Mutating a minibinder against ribosomal protein bS20c

The target is the small ribosomal subunit protein bS20c from Ochrophyta.

Target sequence: MANNKSAVKRIKINERNRLVNRTYKGNVKSIIKVYLDNLKTYELSKTDENKNKVDESLKLAYSRIDKATKRNVFHKNKAARKKSQLANYLKMI

Starting binder sequence: SDIVSAVFAIIREYQDYTDRVERERERGDRREAFRRVRRFRRALRRAARRLRRRARRRRGGDSGEERRPIEVLEFLWDAVDDVVDDFERR

Every structure and every effect on binding described here is computed, not measured.

What happens when binder valine 7, which rests against target Met92, is mutated to alanine? The mutation is predicted to diminish binding, so the starting design remains the template, the best design so far on which each trial builds. No reliable bound structure emerges. Alanine may be too short to cover the methionine.

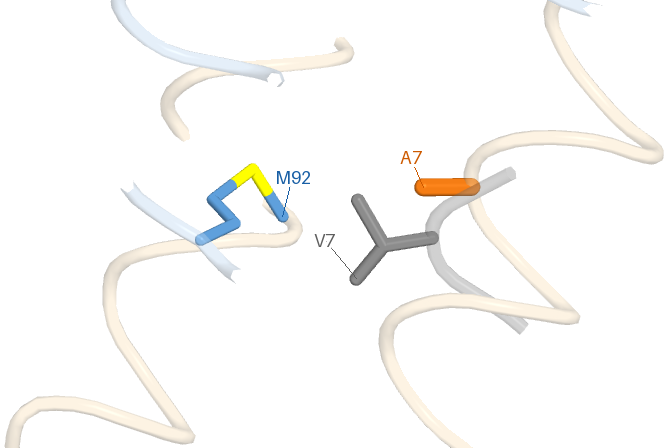
Valine 7 to alanine beside target Met92, with the old side chain gray, the new one orange and target residues blue. Throughout, dashed lines are the polar contacts of just the one model drawn; the text goes by what most predictions agree on, which may be fewer bonds.

What comes of pairing arginine 12 to tyrosine with phenylalanine 75 to glycine? Binder Arg12 forms a salt bridge with target Asp37, and binder Phe75 lies against target Asn88. The modelled interaction gets much stronger, and this design becomes the template. Tyr12 packs against target Leu36 and hydrogen-bonds to Asp37 and to the backbone of both residues, while Gly75 only grazes target Gln85. The tyrosine's fit could explain the gain, as could shedding a bulky ring at 75, but neither mutation is tested alone.

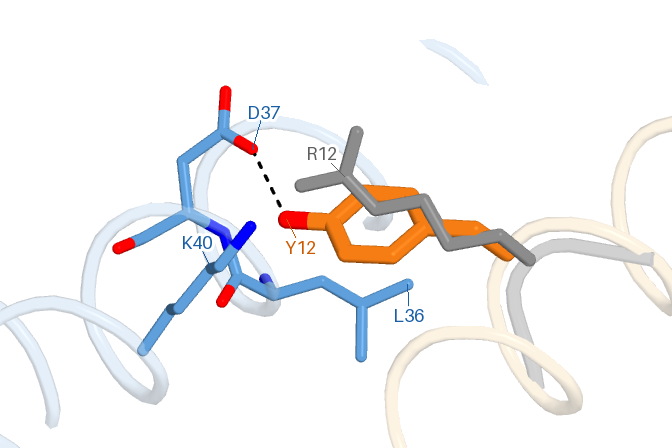
Arginine 12 to tyrosine, with target Leu36, Asp37 and Lys40.

How does glutamate 22 to leucine fare alongside leucine 76 to phenylalanine? Binder Glu22 pairs with the charge of target Lys25, and binder Leu76 packs against target Tyr89. The variant scores far below the template and is dropped. Its placement on the target is uncertain. Lost negative charge, crowding by the new ring, or both could be responsible.

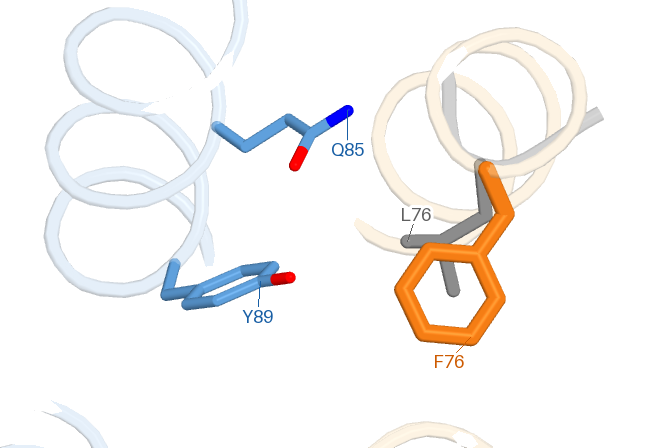
Leucine 76 to phenylalanine, with target Gln85 and Tyr89.

What if the only mutation is leucine 76 to tyrosine, at that same contact with target Tyr89? This is predicted to destabilize the complex greatly, and the template keeps its leucine. There is no dependable pose to inspect, but a large, rigid ring with a polar tip may fit poorly where leucine sits.

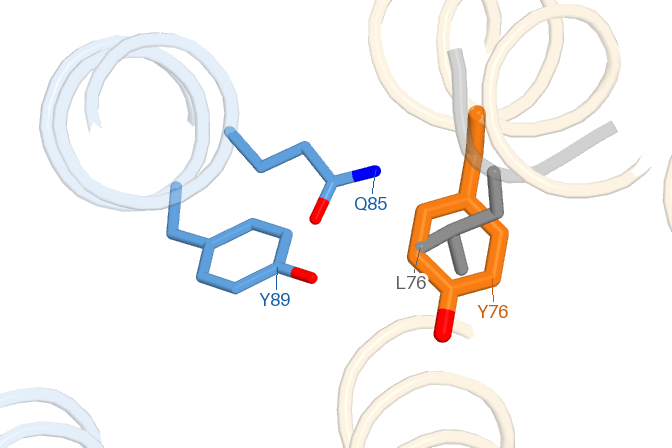
Leucine 76 to tyrosine, near target Gln85 and Tyr89.

What does glutamate 22 to isoleucine do, replacing the binder's salt-bridge partner for target Lys25? The modelled interaction gets weaker, so the template stands. Ile22 only brushes the lysine. A hydrophobic side chain is probably a poor match for this positively charged patch.

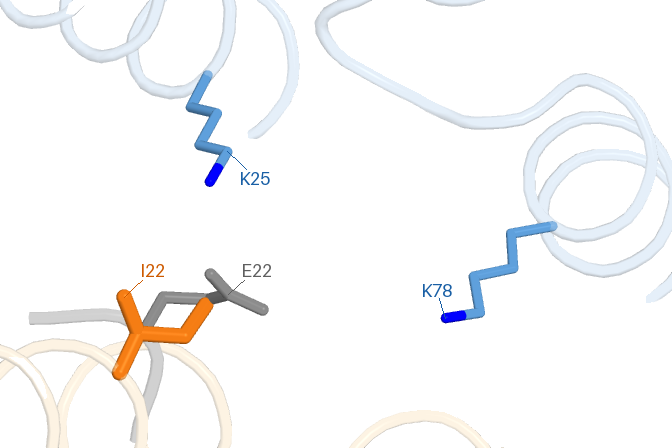
Glutamate 22 to isoleucine, with target Lys25 and Lys78.

How does the binder respond to isoleucine 11 to arginine together with valine 72 to leucine? Ile11 sits against target Leu36 and Tyr89, and Val72 against target Asn88, Tyr89 and Met92. The pair is predicted to diminish binding sharply and is discarded. No convincing bound arrangement is found. Burying a charge among hydrophobic residues is a plausible cost, though the larger side chain at 72 could also contribute.

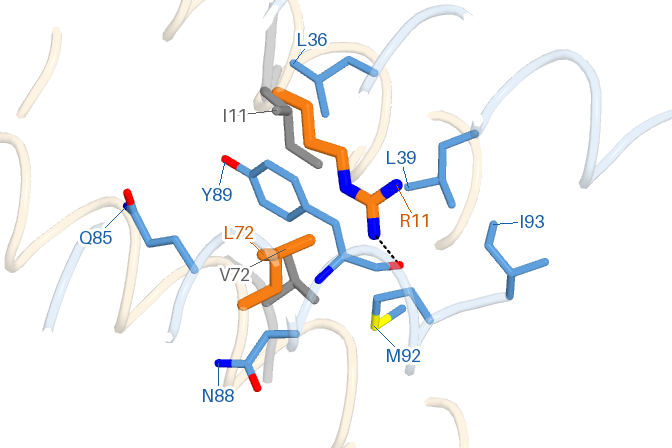
Isoleucine 11 to arginine and valine 72 to leucine, amid target residues including Leu36, Asn88, Tyr89 and Met92.

What about valine 72 to alanine, which shrinks the binder residue touching target Asn88, Tyr89 and Met92? It scores below the template and is not kept. Ala72 retains only the Asn88 contact. Elsewhere, binder Ser1 loses its backbone hydrogen bond to target Glu43, Val4 leaves target Met92, and Glu22 parts from target Lys25. Valine's branches seem to fill a space that alanine cannot.

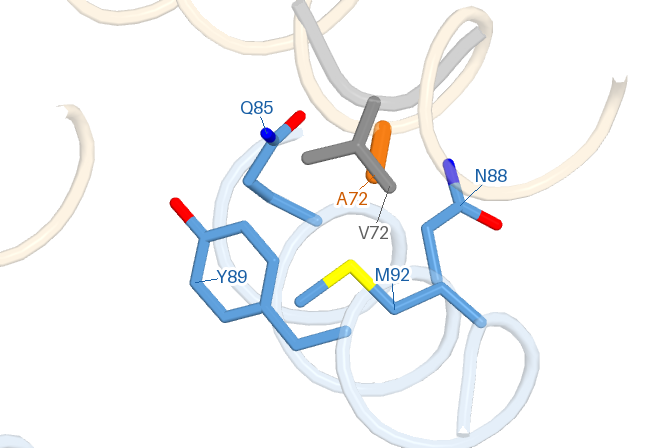
Valine 72 to alanine, with target Gln85, Asn88, Tyr89 and Met92.

How does leucine 76 to phenylalanine perform by itself, where the leucine meets target Tyr89? It is predicted to destabilize the complex, and Leu76 stays. The ring still touches Tyr89, and binder Asp78 gains contact with target Arg81. However, hydrogen bonds from binder Ser1 to target Glu43 and from binder Tyr12 to the target's Asp37 backbone disappear, suggesting that the bulk shifts the binder. The earlier pairing fared worse still, so leucine at 22 probably added to that loss.

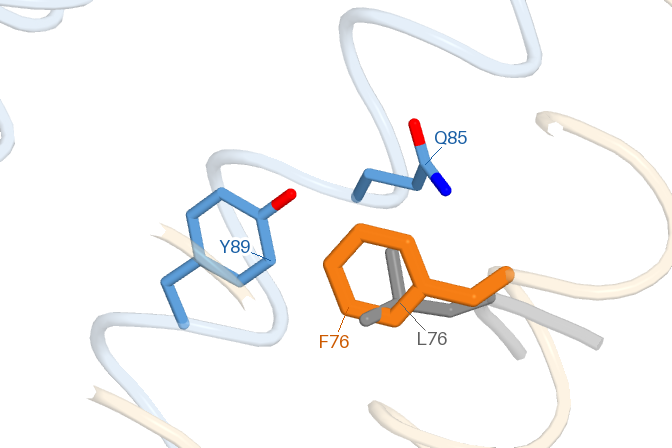
Leucine 76 to phenylalanine as a single mutation, with target Gln85 and Tyr89.

What follows from glutamine 15 to serine plus proline 69 to glycine? Binder Gln15 lightly touches target Ile32, Leu36 and Tyr89, while binder Pro69 leans on target Met92. The modelled interaction gets much weaker, and neither mutation is retained. Ser15 just reaches target Lys33, and Gly69 skims Met92. Binder Asp19 gains a salt bridge to target Lys33 and Gly75 a backbone hydrogen bond to target Gln85, but binder Phe8 and Asp82 lose packing with target Glu43 and Arg81, respectively. Thinner packing or a looser backbone may be the cause, with each mutation's share unknown.

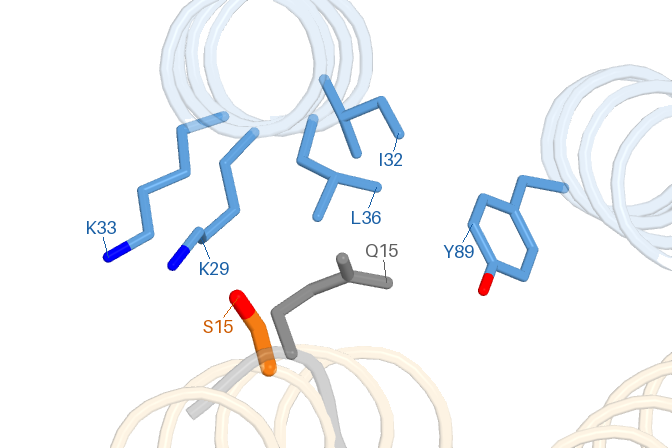
Glutamine 15 to serine, with target Lys29, Ile32, Lys33, Leu36 and Tyr89.

Where does glutamate 26 to leucine, combined with leucine 76 to alanine, leave the design? Binder Glu26 forms a salt bridge with target Lys25, and Leu76 contacts target Tyr89. This trial scores far below the template, which is unchanged. The binder cannot be placed with confidence. Removing a charge pair and trimming a hydrophobic contact could each be costly.

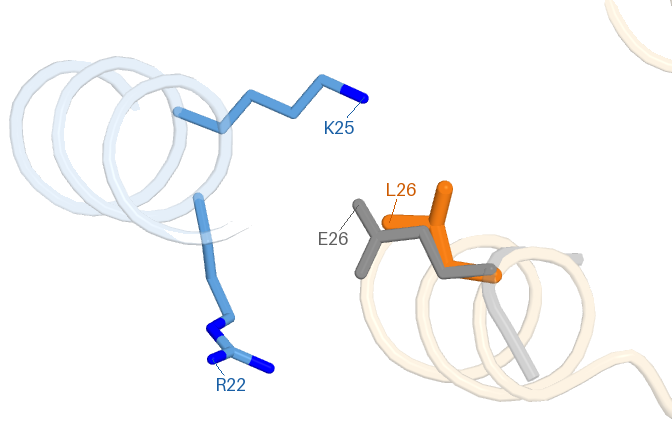
Glutamate 26 to leucine, laid onto the template's pose, with target Arg22 and Lys25.

What is the effect of glutamate 22 to aspartate, which shortens the binder side chain paired with target Lys25? It is predicted to boost binding greatly, giving a new template. Yet Asp22 makes no steady contact with the target, so the contacts do not explain the gain. Compared with isoleucine, the result suggests that negative charge near this patch matters more than that particular salt bridge.

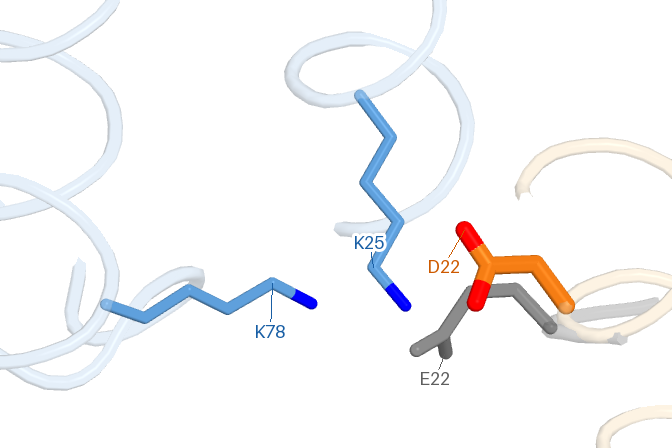
Glutamate 22 to aspartate, with target Lys25 and Lys78.

What does threonine 18 to aspartate bring, at a binder position with no lasting target contact? The mutation is predicted to stabilize the complex and joins the template. Asp18 forms a salt bridge with target Lys82, and binder Asp22 now pairs with target Arg22 and Lys25. The added acid likely complements this basic surface.

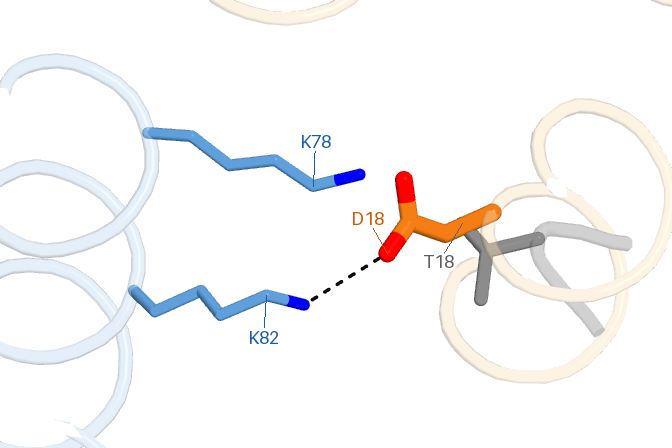
Threonine 18 to aspartate, with target Lys78 and Lys82.

How does proline 69 to valine turn out, at the binder's contact with target Met92? The modelled interaction gets weaker, so proline is retained. Val69 still meets Met92, and binder Arg68 gains a hydrogen bond to the backbone of target Lys91. Binder Tyr14, however, loses its hydrogen bond to target Gln85, and Asp22 loses its bridge to target Arg22 and its packing against Lys25. The branched side chain may nudge the binder into a less favorable position.

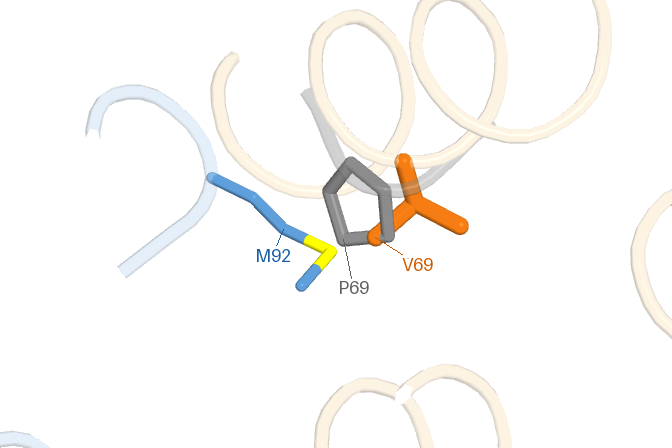
Proline 69 to valine, beside target Met92.

What happens with aspartate 16 to glutamate, lengthening a binder residue that has no consistent target partner? Predicted binding is essentially unchanged, and the template keeps Asp16. Glu16 does form a salt bridge with target Lys29. Its benefit may be offset by the cost of displacing water and restraining a flexible side chain.

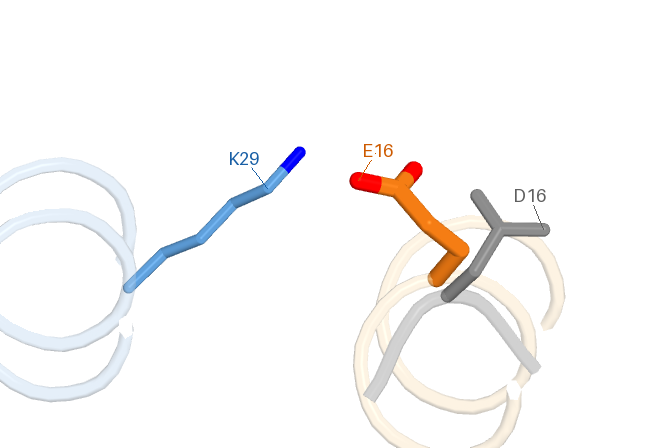
Aspartate 16 to glutamate, beside target Lys29.

And aspartate 82 to glutamate, where the binder has a salt bridge with target Arg81? The variant scores about level with the template and is not adopted. Glu82 makes the same bridge, so this site appears to accept either length of acid.

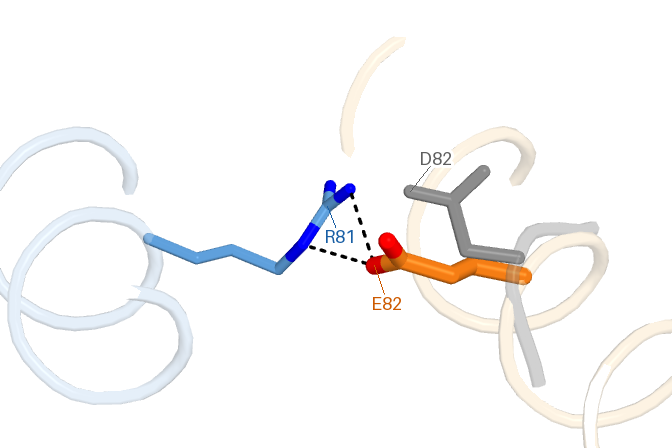
Aspartate 82 to glutamate, beside target Arg81.

What results from proline 69 to serine, replacing the binder ring that touches target Met92? The modelled interaction stays about as strong, and the template is kept. Ser69 preserves the Met92 contact. As with valine, binder Arg68 gains a hydrogen bond to the target's Lys91 backbone while Tyr14 loses its bond to target Gln85, but here Asp22 keeps its partners. Proline's ring therefore seems dispensable.

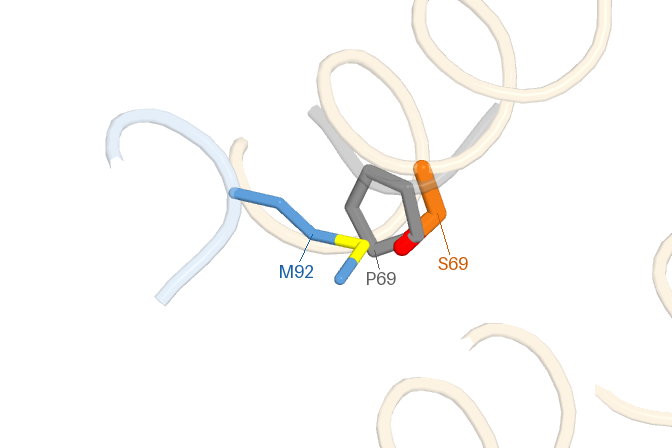
Proline 69 to serine, beside target Met92.

The best design overall carries arginine 12 to tyrosine, threonine 18 to aspartate, glutamate 22 to aspartate and phenylalanine 75 to glycine. It scores far above the starting design, and its interface is predicted with confidence.

Final binder sequence: SDIVSAVFAIIYEYQDYDDRVDRERERGDRREAFRRVRRFRRALRRAARRLRRRARRRRGGDSGEERRPIEVLEGLWDAVDDVVDDFERR

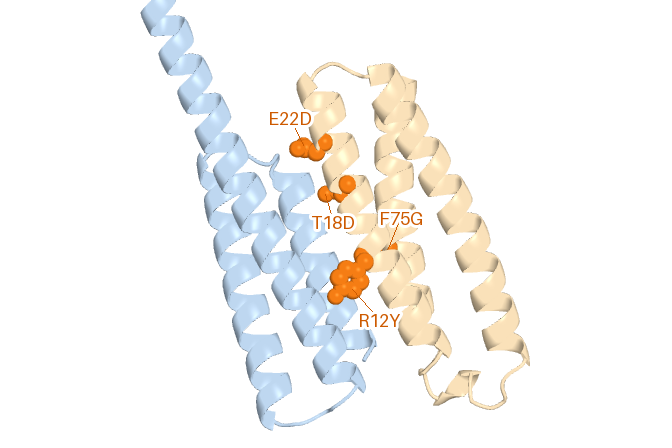
The whole final complex, with the target pale blue, the binder pale orange and side chains that differ from the start as orange spheres.

The predictions favor a closely fitted hydrophobic center built from the binder's first and third helices. Binder Val7, Phe8, Ile11, Val72 and Leu76 cover a target surface formed largely by Leu36, Leu39, Tyr89 and Met92. Medium-sized aliphatic side chains suit it: alanine at 7 or 72 and aromatic rings at 76 each diminish predicted binding. Position 69 accepts proline or serine better than valine. Tyr12, which combines packing and hydrogen bonding at target Leu36 and Asp37, is favored together with Gly75.

Around that center, the predictions favor acids facing the target's basic residues. Binder Asp18 meets target Lys82, Asp19 meets Lys29, Asp22 meets Arg22 and Lys25, Glu26 meets Arg22, and Asp82 meets Arg81. Aspartate is preferred at binder position 22, where hydrophobic replacements are best avoided, while either acid serves at 16 and 82. Arginine at 11, serine at 15, leucine at 26 or 72, glycine at 69 and alanine at 76 also warrant caution, though each is seen only in a double mutation. An extra salt bridge does not by itself guarantee a stronger modelled interaction.